# An antibody Fv against a Marinomonas MIF-family protein

The starting design is an antibody Fv that lies across a largely helical face of a macrophage migration inhibitory factor (MIF) family protein from Marinomonas. All structures and changes in binding described here are predictions, not measurements.

Target: MFRIRVRGLPFEDLEFLSERLIRKLASLTDLPASLFTLEYEKSIYLSVAGASSGFPYFEISWLNSSPQLKPKIATSIEELVRTAVEPQQEIVVVFHDIDEQNYFKNGKHV

Starting design: VH: QVQLQESGPGLVAPSQSLSITCTVSGFSLRRYYMNWVRQPPGKGLEWLGMIALNDYTAYNSALKSRLSISKDNSKSQVFLKMNSLHTDDTARYYCARMGQHGMDYWGQGTTVTVSS VL: DIVLTQSPASLSASVGETVTITCRASGNIYNELAWYQQKQGKSPQLLVYYANDLADGVPSRFSGSGSGTQYSLKINSLQPDDFGSYYCQHYNTPPYTFGGGTKLEIK

Structure prediction before any mutation:
Amino acid sequence: MFRIRVRGLPFEDLEFLSERLIRKLASLTDLPASLFTLEYEKSIYLSVAGASSGFPYFEISWLNSSPQLKPKIATSIEELVRTAVEPQQEIVVVFHDIDEQNYFKNGKHV
Amino acid sequence: QVQLQESGPGLVAPSQSLSITCTVSGFSLRRYYMNWVRQPPGKGLEWLGMIALNDYTAYNSALKSRLSISKDNSKSQVFLKMNSLHTDDTARYYCARMGQHGMDYWGQGTTVTVSS
Amino acid sequence: DIVLTQSPASLSASVGETVTITCRASGNIYNELAWYQQKQGKSPQLLVYYANDLADGVPSRFSGSGSGTQYSLKINSLQPDDFGSYYCQHYNTPPYTFGGGTKLEIK
Repeated sequence: MFRIRVRGLPFEDLEFLSERLIRKLASLTDLPASLFTLEYEKSIYLSVAGASSGFPYFEISWLNSSPQLKPKIATSIEELVRTAVEPQQEIVVVFHDIDEQNYFKNGKHV
Repeated sequence: QVQLQESGPGLVAPSQSLSITCTVSGFSLRRYYMNWVRQPPGKGLEWLGMIALNDYTAYNSALKSRLSISKDNSKSQVFLKMNSLHTDDTARYYCARMGQHGMDYWGQGTTVTVSS
Repeated sequence: DIVLTQSPASLSASVGETVTITCRASGNIYNELAWYQQKQGKSPQLLVYYANDLADGVPSRFSGSGSGTQYSLKINSLQPDDFGSYYCQHYNTPPYTFGGGTKLEIK
């Protein structure tokens, strides 16, 4: 299981990048593409100066992660997303490691 | 229907600059990467550079100092400029559209001859 | 920069034969490899993307394979229309590069 939740990026841009993003990460991790889910989440950003356009924020939940691959995953996301955003735009990637004892599918351990 | 057409000067003298325009129709330049590729007579394909959705550009490392790619989304046009021409720059120049993978539509190309 | 080494540089074959063209990358390109066909006097046409996916309208006798640094294009049961030049190209991280090409000629 490799779940990617994305905020702060327009849907049309994420949709354009979606197949390439999933396939690149599947190739990088040597995992089947069927283990990957990509979710678009609409968000409203607020700051001390009022409303903000925000920034692309990628939240990855990864079952039995390989920590040594995280830098390559993060830079791969950066490279793809950079082609759709302003040159100075921050792009953030956060990893949540999932322990298999905390993961159930259809009420059962996988 | 997707169409791409290159328009260039034909014959150019050495040391001068080359300007080529790619005019596209049937898609938006805001939704696709655009690439420039050249082919010298009897030789293979050489990638020159690209312009992405947000005007991010990247260039062939050997040619980078002489190349500039830009676009005008409202006119559906992509521009290639190459400075300090040599006779070795004689080639057919293509523009090509790229979606998520590979260059799926190409122009017919325009031939540029660099000769004194 | 990633260098793509394509082989053979030229190949002669008969209609109905099966041929394989190889492309080796100087570093891992994570299956971000495309194959193009160029017929004499024409623009290149996309055959394969992501190492093994056929572009729209490409006959199933074409197939791509490989991963990491080693890739190939296989053409089963060659047809008269298949003769021309073939190029591999990576699109992993700019700068993109092409292989040197393979000229496929009728025997």

Heavy- and light-chain residues carry the prefixes H: and L:, and target residues have none. Numbering is sequential along each chain, not by an antibody scheme.

The heavy chain covers F16, T83 and A84 with H:Y33 and H:L53, while H:R31 pairs with D13. The light chain faces a basic stretch, where L:E32 pairs with R20 and K24, and L:D53 with R23. Each design is compared with the parent sequence, the best one so far.

## 1. L:T93->D

The calculation is indifferent to L:T93->D. The CDR-L3 threonine hydrogen-bonds to E79. Aspartate forms a salt bridge with K24 instead, but puts its negative charge beside E79, so attraction and repulsion may cancel.

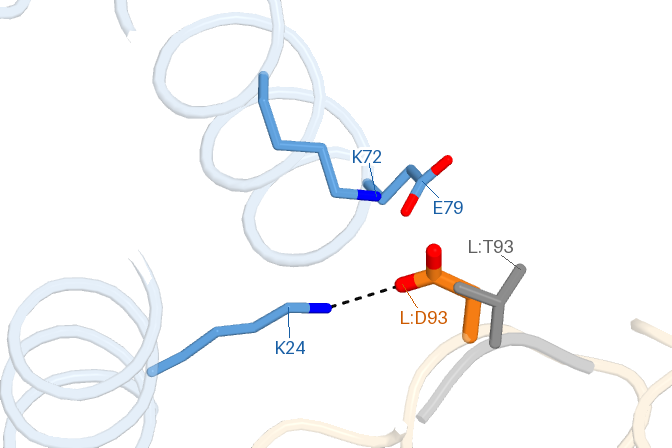
L:T93->D near K24, K72 and E79, with the old side chain gray, the new one orange and target residues blue. Throughout, dashed lines are the polar contacts of just the one model drawn; some don't hold up in repeat predictions, and the text doesn't count them.

## 2. H:Y33->N and L:N31->R

Together, H:Y33->N and L:N31->R are strongly disfavored. The CDR-H1 tyrosine rests against F16 and T83 and hydrogen-bonds to the latter, while L:N31 has no lasting contact. The new complex cannot be placed reliably. Lost nonpolar surface or a cation added near the basic stretch could be responsible.

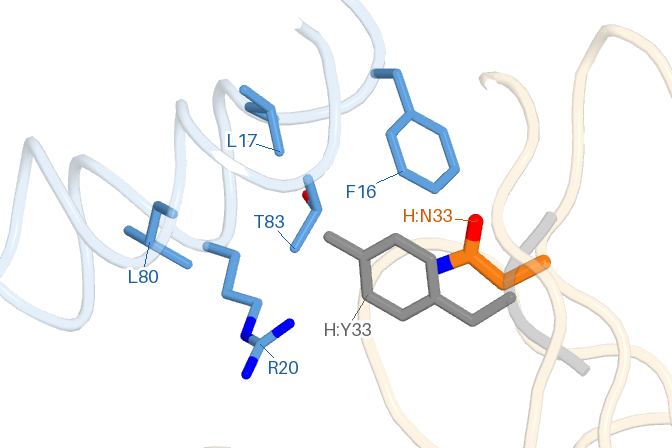
H:Y33->N with F16, L17, R20, L80 and T83.

## 3. H:N54->K

The calculation favors H:N54->K. In CDR-H2, asparagine lies against A84 and V85. Lysine reaches along V85 and E86 and forms a salt bridge with D13, and a long cation plausibly suits these acidic surroundings. This design becomes the parent sequence.

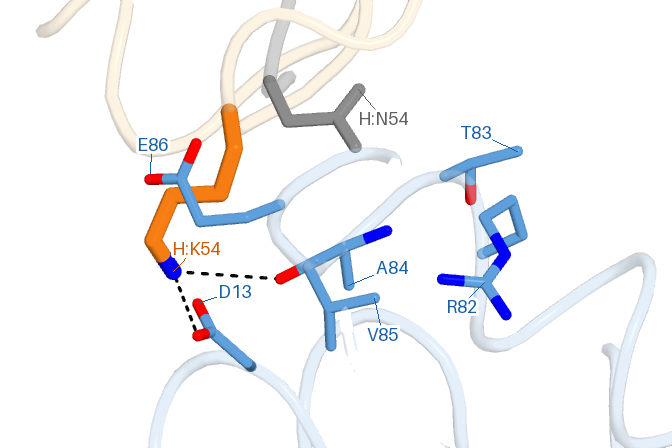
H:N54->K with D13 and R82 through E86.

## 4. H:R31->L and L:Y30->H

H:R31->L with L:Y30->H is neither favored nor disfavored. Leucine still touches E12 but gives up arginine's hydrogen bond to that backbone and its salt bridge with D13. In CDR-L1, histidine retains contact with S27 and L28, trades K72 for K24, and hydrogen-bonds to S27. Gains may offset losses, and the parent sequence stays.

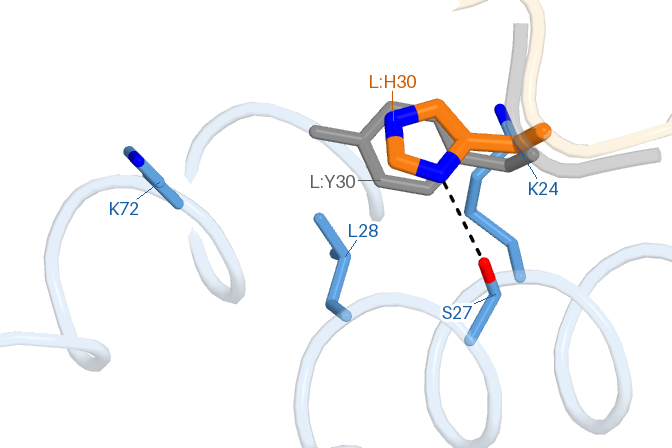
L:Y30->H with K24, S27, L28 and K72.

## 5. L:Y91->W and L:Y96->R

L:Y91->W combined with L:Y96->R is heavily disfavored. In the parent sequence, L:Y91 lies against R20 and hydrogen-bonds to it through its backbone, while L:Y96 only grazes it. No dependable binding geometry emerges afterward. A bulkier ring could crowd R20, or the new arginine could repel it.

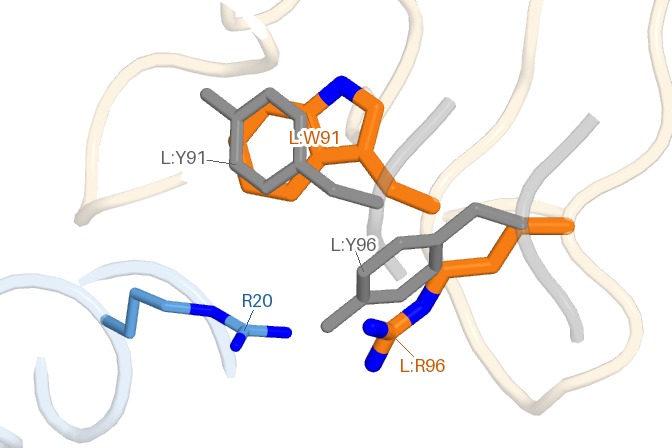
L:Y91->W and L:Y96->R with R20.

## 6. L:I29->V

L:I29->V leaves predicted binding essentially unchanged. Neither side chain makes a persistent contact from this CDR-L1 position, which probably explains why shortening it matters so little.

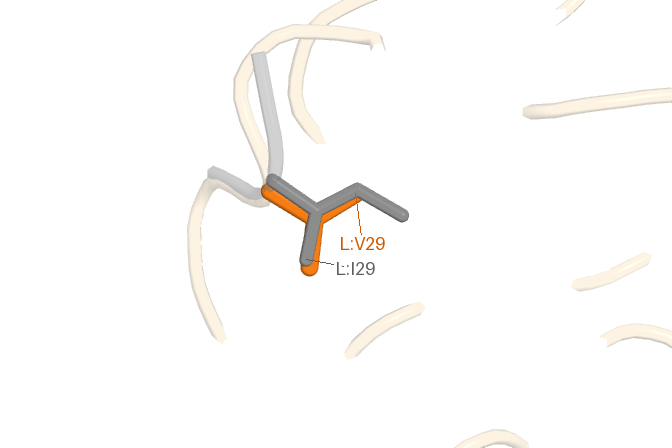
L:I29->V, with no target residue near enough to be drawn.

## 7. H:L53->E and L:Y96->H

The pair H:L53->E and L:Y96->H is disfavored. Leucine covers F16 and A84, and its backbone hydrogen-bonds to that of T83. Glutamate loses these contacts and brings a like charge near D13, whose salt bridge with H:K54 disappears. Histidine loses only a glancing touch on R20, so the glutamate is the likelier cause, though it is not tested alone.

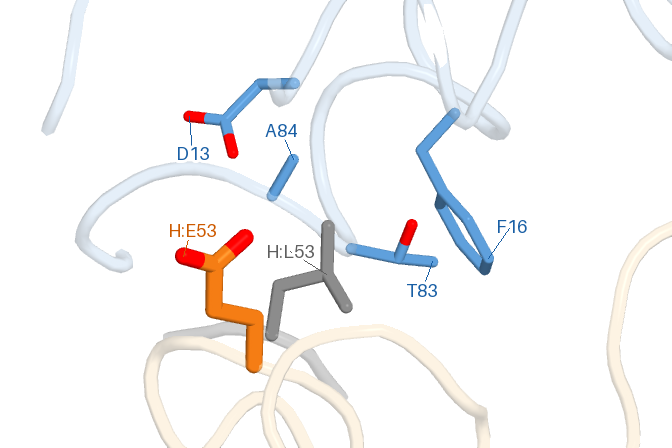
H:L53->E with D13, F16, T83 and A84.

## 8. H:R30->H

With H:R30->H, the calculation shows no clear preference. Neither residue engages the target steadily, so this CDR-H1 charge seems to contribute little.

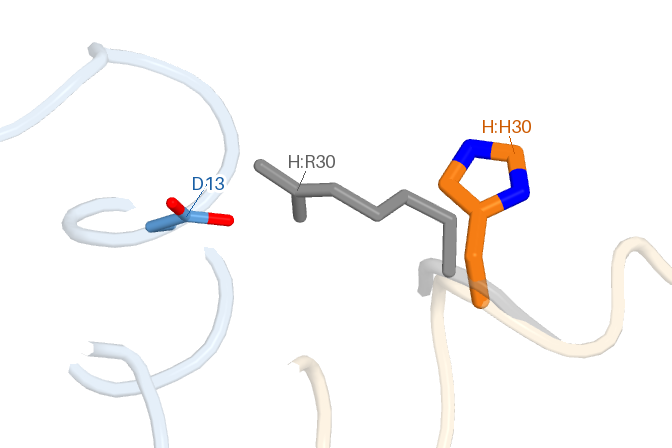
H:R30->H with D13.

## 9. H:L53->N and H:K54->S

The calculation strongly disfavors H:L53->N with H:K54->S. Asparagine hydrogen-bonds to D13 but abandons leucine's contacts with F16, T83 and A84. Serine touches A84 and bonds to the T83 backbone, but lacks lysine's salt bridge. H:R31 also switches from D13 to E15. The new hydrogen bonds apparently cannot repay the lost packing and charge pairing.

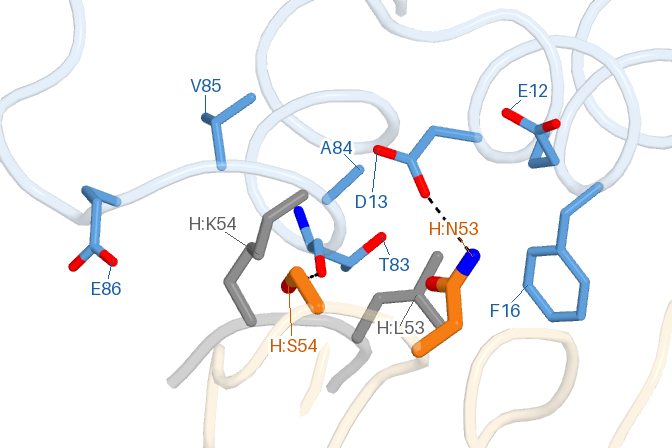
H:L53->N and H:K54->S with E12, D13, F16 and T83 through E86.

## 10. H:Y33->H and L:D53->Y

H:Y33->H alongside L:D53->Y is disfavored by a wide margin. Histidine still meets F16 and T83, but the hydrogen bonds from positions H:33 and H:53 to T83 vanish. In CDR-L2, tyrosine leans on R23 and hydrogen-bonds to it, replacing aspartate's salt bridge. Either a more polar ring beside F16 or the missing acid could account for the decline.

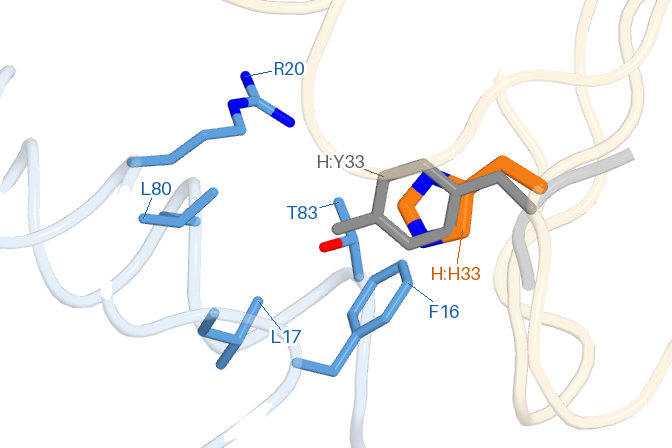
H:Y33->H with F16, L17, R20, L80 and T83.

## 11. H:Y56->F and H:Q100->I

H:Y56->F and H:Q100->I come out level with the parent sequence, which is retained. Phenylalanine preserves tyrosine's packing on R82 and T83, suggesting that the hydroxyl is dispensable. In CDR-H3, glutamine only brushes F16 and E19, whereas isoleucine settles against F16 and R20. Losing the backbone hydrogen bond from L:N92 to K24 may offset that gain.

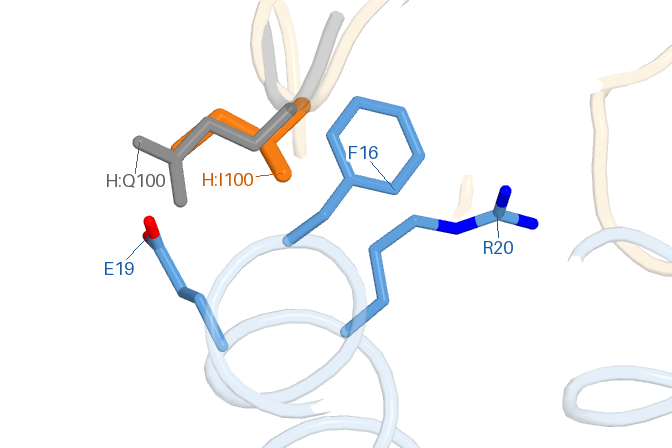
H:Q100->I with F16, E19 and R20.

## 12. L:E32->L and L:Y96->R

L:E32->L paired with L:Y96->R is sharply disfavored, and the complex has no reliable predicted arrangement. Leucine removes the CDR-L1 acid that pairs with R20 and K24, while arginine replaces a tyrosine at the edge of R20. Both changes make the binder more positive opposite a basic surface, a plausible cause.

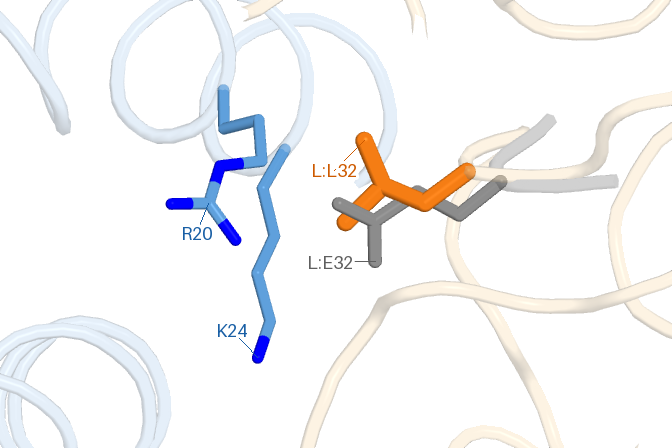
L:E32->L with R20 and K24.

## 13. L:E32->Y

On its own, L:E32->Y is strongly disfavored. Tyrosine lies against R20 and K24 and hydrogen-bonds to their backbones, but cannot form glutamate's salt bridges. L:Y30 also loses K72, and L:N92 its bond to K24. This single change suggests that the position needs negative charge more than contact area.

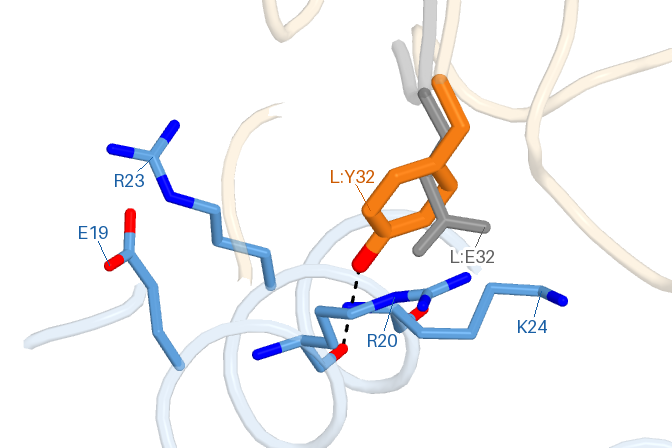
L:E32->Y with E19, R20, R23 and K24.

## 14. H:Y33->L and H:G99->D

H:Y33->L with H:G99->D makes no appreciable difference to the calculation, and neither is kept. Leucine maintains the packing on F16 and T83 without tyrosine's hydrogen bond. Aspartate in CDR-H3, like glycine, scarcely reaches F16. Beside the asparagine and histidine designs, this hints that nonpolar bulk matters most at H:33, although each has a second change.

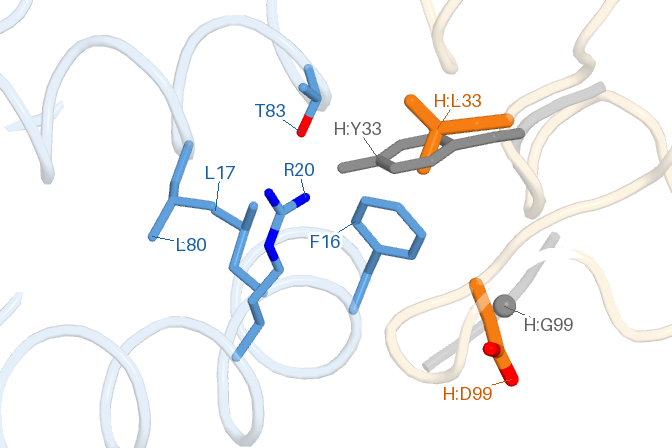
H:Y33->L with F16, L17, R20, L80 and T83.

## 15. L:N92->D and L:P94->F

L:N92->D together with L:P94->F is favored. Aspartate keeps the backbone hydrogen bond to K24 and adds a salt bridge with it. Phenylalanine reaches E79 and T83, where proline has no steady contact. Charge pairing and added packing may both help, and both CDR-L3 changes enter the parent sequence.

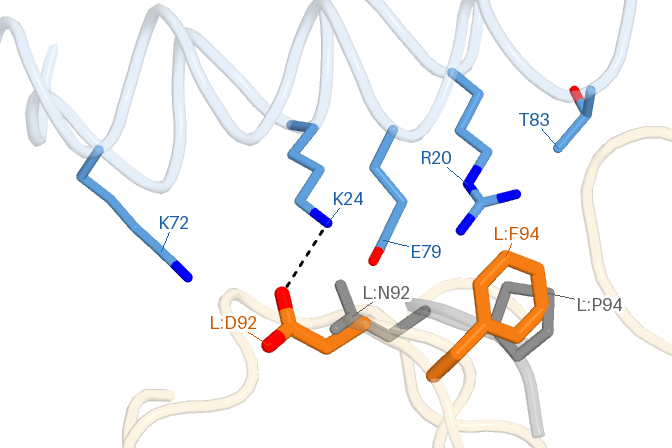
L:N92->D and L:P94->F with R20, K24, K72, E79 and T83.

## 16. H:G99->I and L:Y91->R

The calculation rates H:G99->I with L:Y91->R about equal to the parent sequence, which stands. Isoleucine loses glycine's faint contact with F16. Arginine preserves the backbone hydrogen bond to R20 but presses a like charge against it. New interactions of L:D92 with K72 and L:Y96 with R20 may compensate.

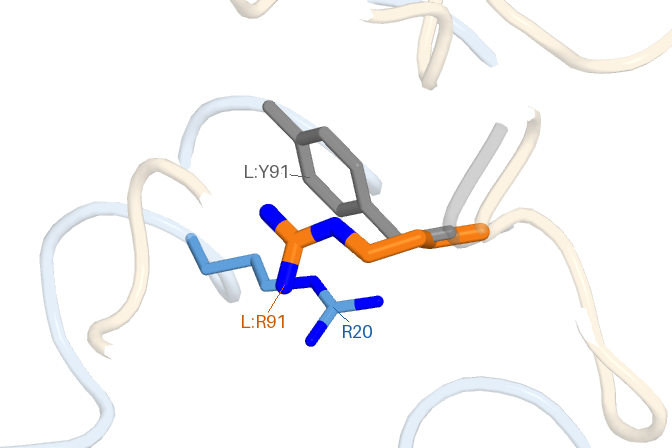
L:Y91->R with R20.

## 17. H:A52->G and H:G99->D

H:A52->G combined with H:G99->D is favored, and both changes are kept. Glycine largely gives up alanine's contact with T83, while H:M50 and H:Y56 move onto that residue. Aspartate now rests against F16, which H:G99 only skims. Removing a methyl may let CDR-H2 settle closer, but the contacts do not clearly explain the gain or assign it to either change.

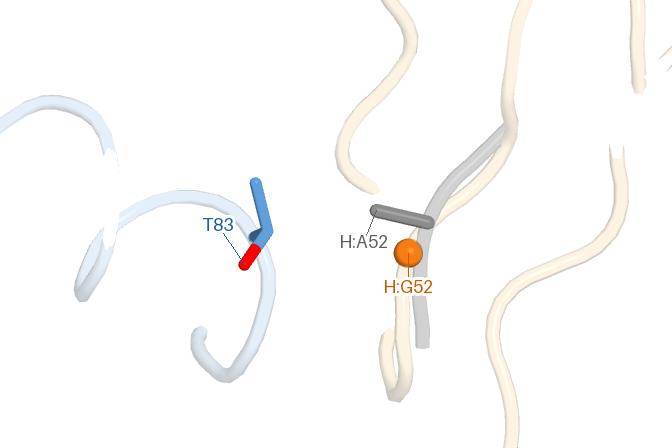
H:A52->G with T83.

## What the target asks of a binder

The best design carries H:A52->G, H:N54->K, H:G99->D, L:N92->D and L:P94->F. It has a confidently modelled interface and is strongly favored over the starting design.

Final design: VH: QVQLQESGPGLVAPSQSLSITCTVSGFSLRRYYMNWVRQPPGKGLEWLGMIGLKDYTAYNSALKSRLSISKDNSKSQVFLKMNSLHTDDTARYYCARMDQHGMDYWGQGTTVTVSS VL: DIVLTQSPASLSASVGETVTITCRASGNIYNELAWYQQKQGKSPQLLVYYANDLADGVPSRFSGSGSGTQYSLKINSLQPDDFGSYYCQHYDTFPYTFGGGTKLEIK

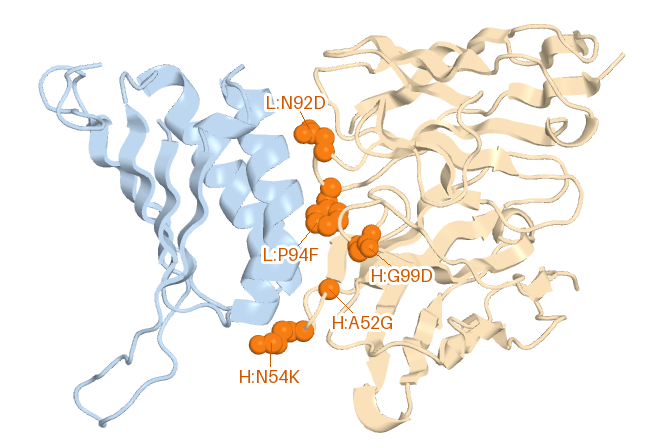
The final complex, with the target pale blue, the binder pale orange and side chains that differ from the start as orange spheres.

The predictions favor nonpolar cover over F16, T83 and A84: tyrosine or perhaps leucine at H:33, leucine at H:53, and aromatic rings at H:56 and L:94 alongside. Lysine suits H:54 near the acidic edge, although its D13 salt bridge is absent from the final model. Glycine at H:52 and aspartate at H:99 are supported only as a pair.

Opposite R20, R23 and K24, the predictions favor acids, most clearly glutamate at L:32, with aspartates at L:92 and L:53 supported less directly. They argue against neutralizing L:32, placing polar side chains at H:33 or H:53, or introducing arginine at L:96, though only the first rests on an isolated change. An added acid, as at L:93, brings no predicted gain when it also sits beside a target acid.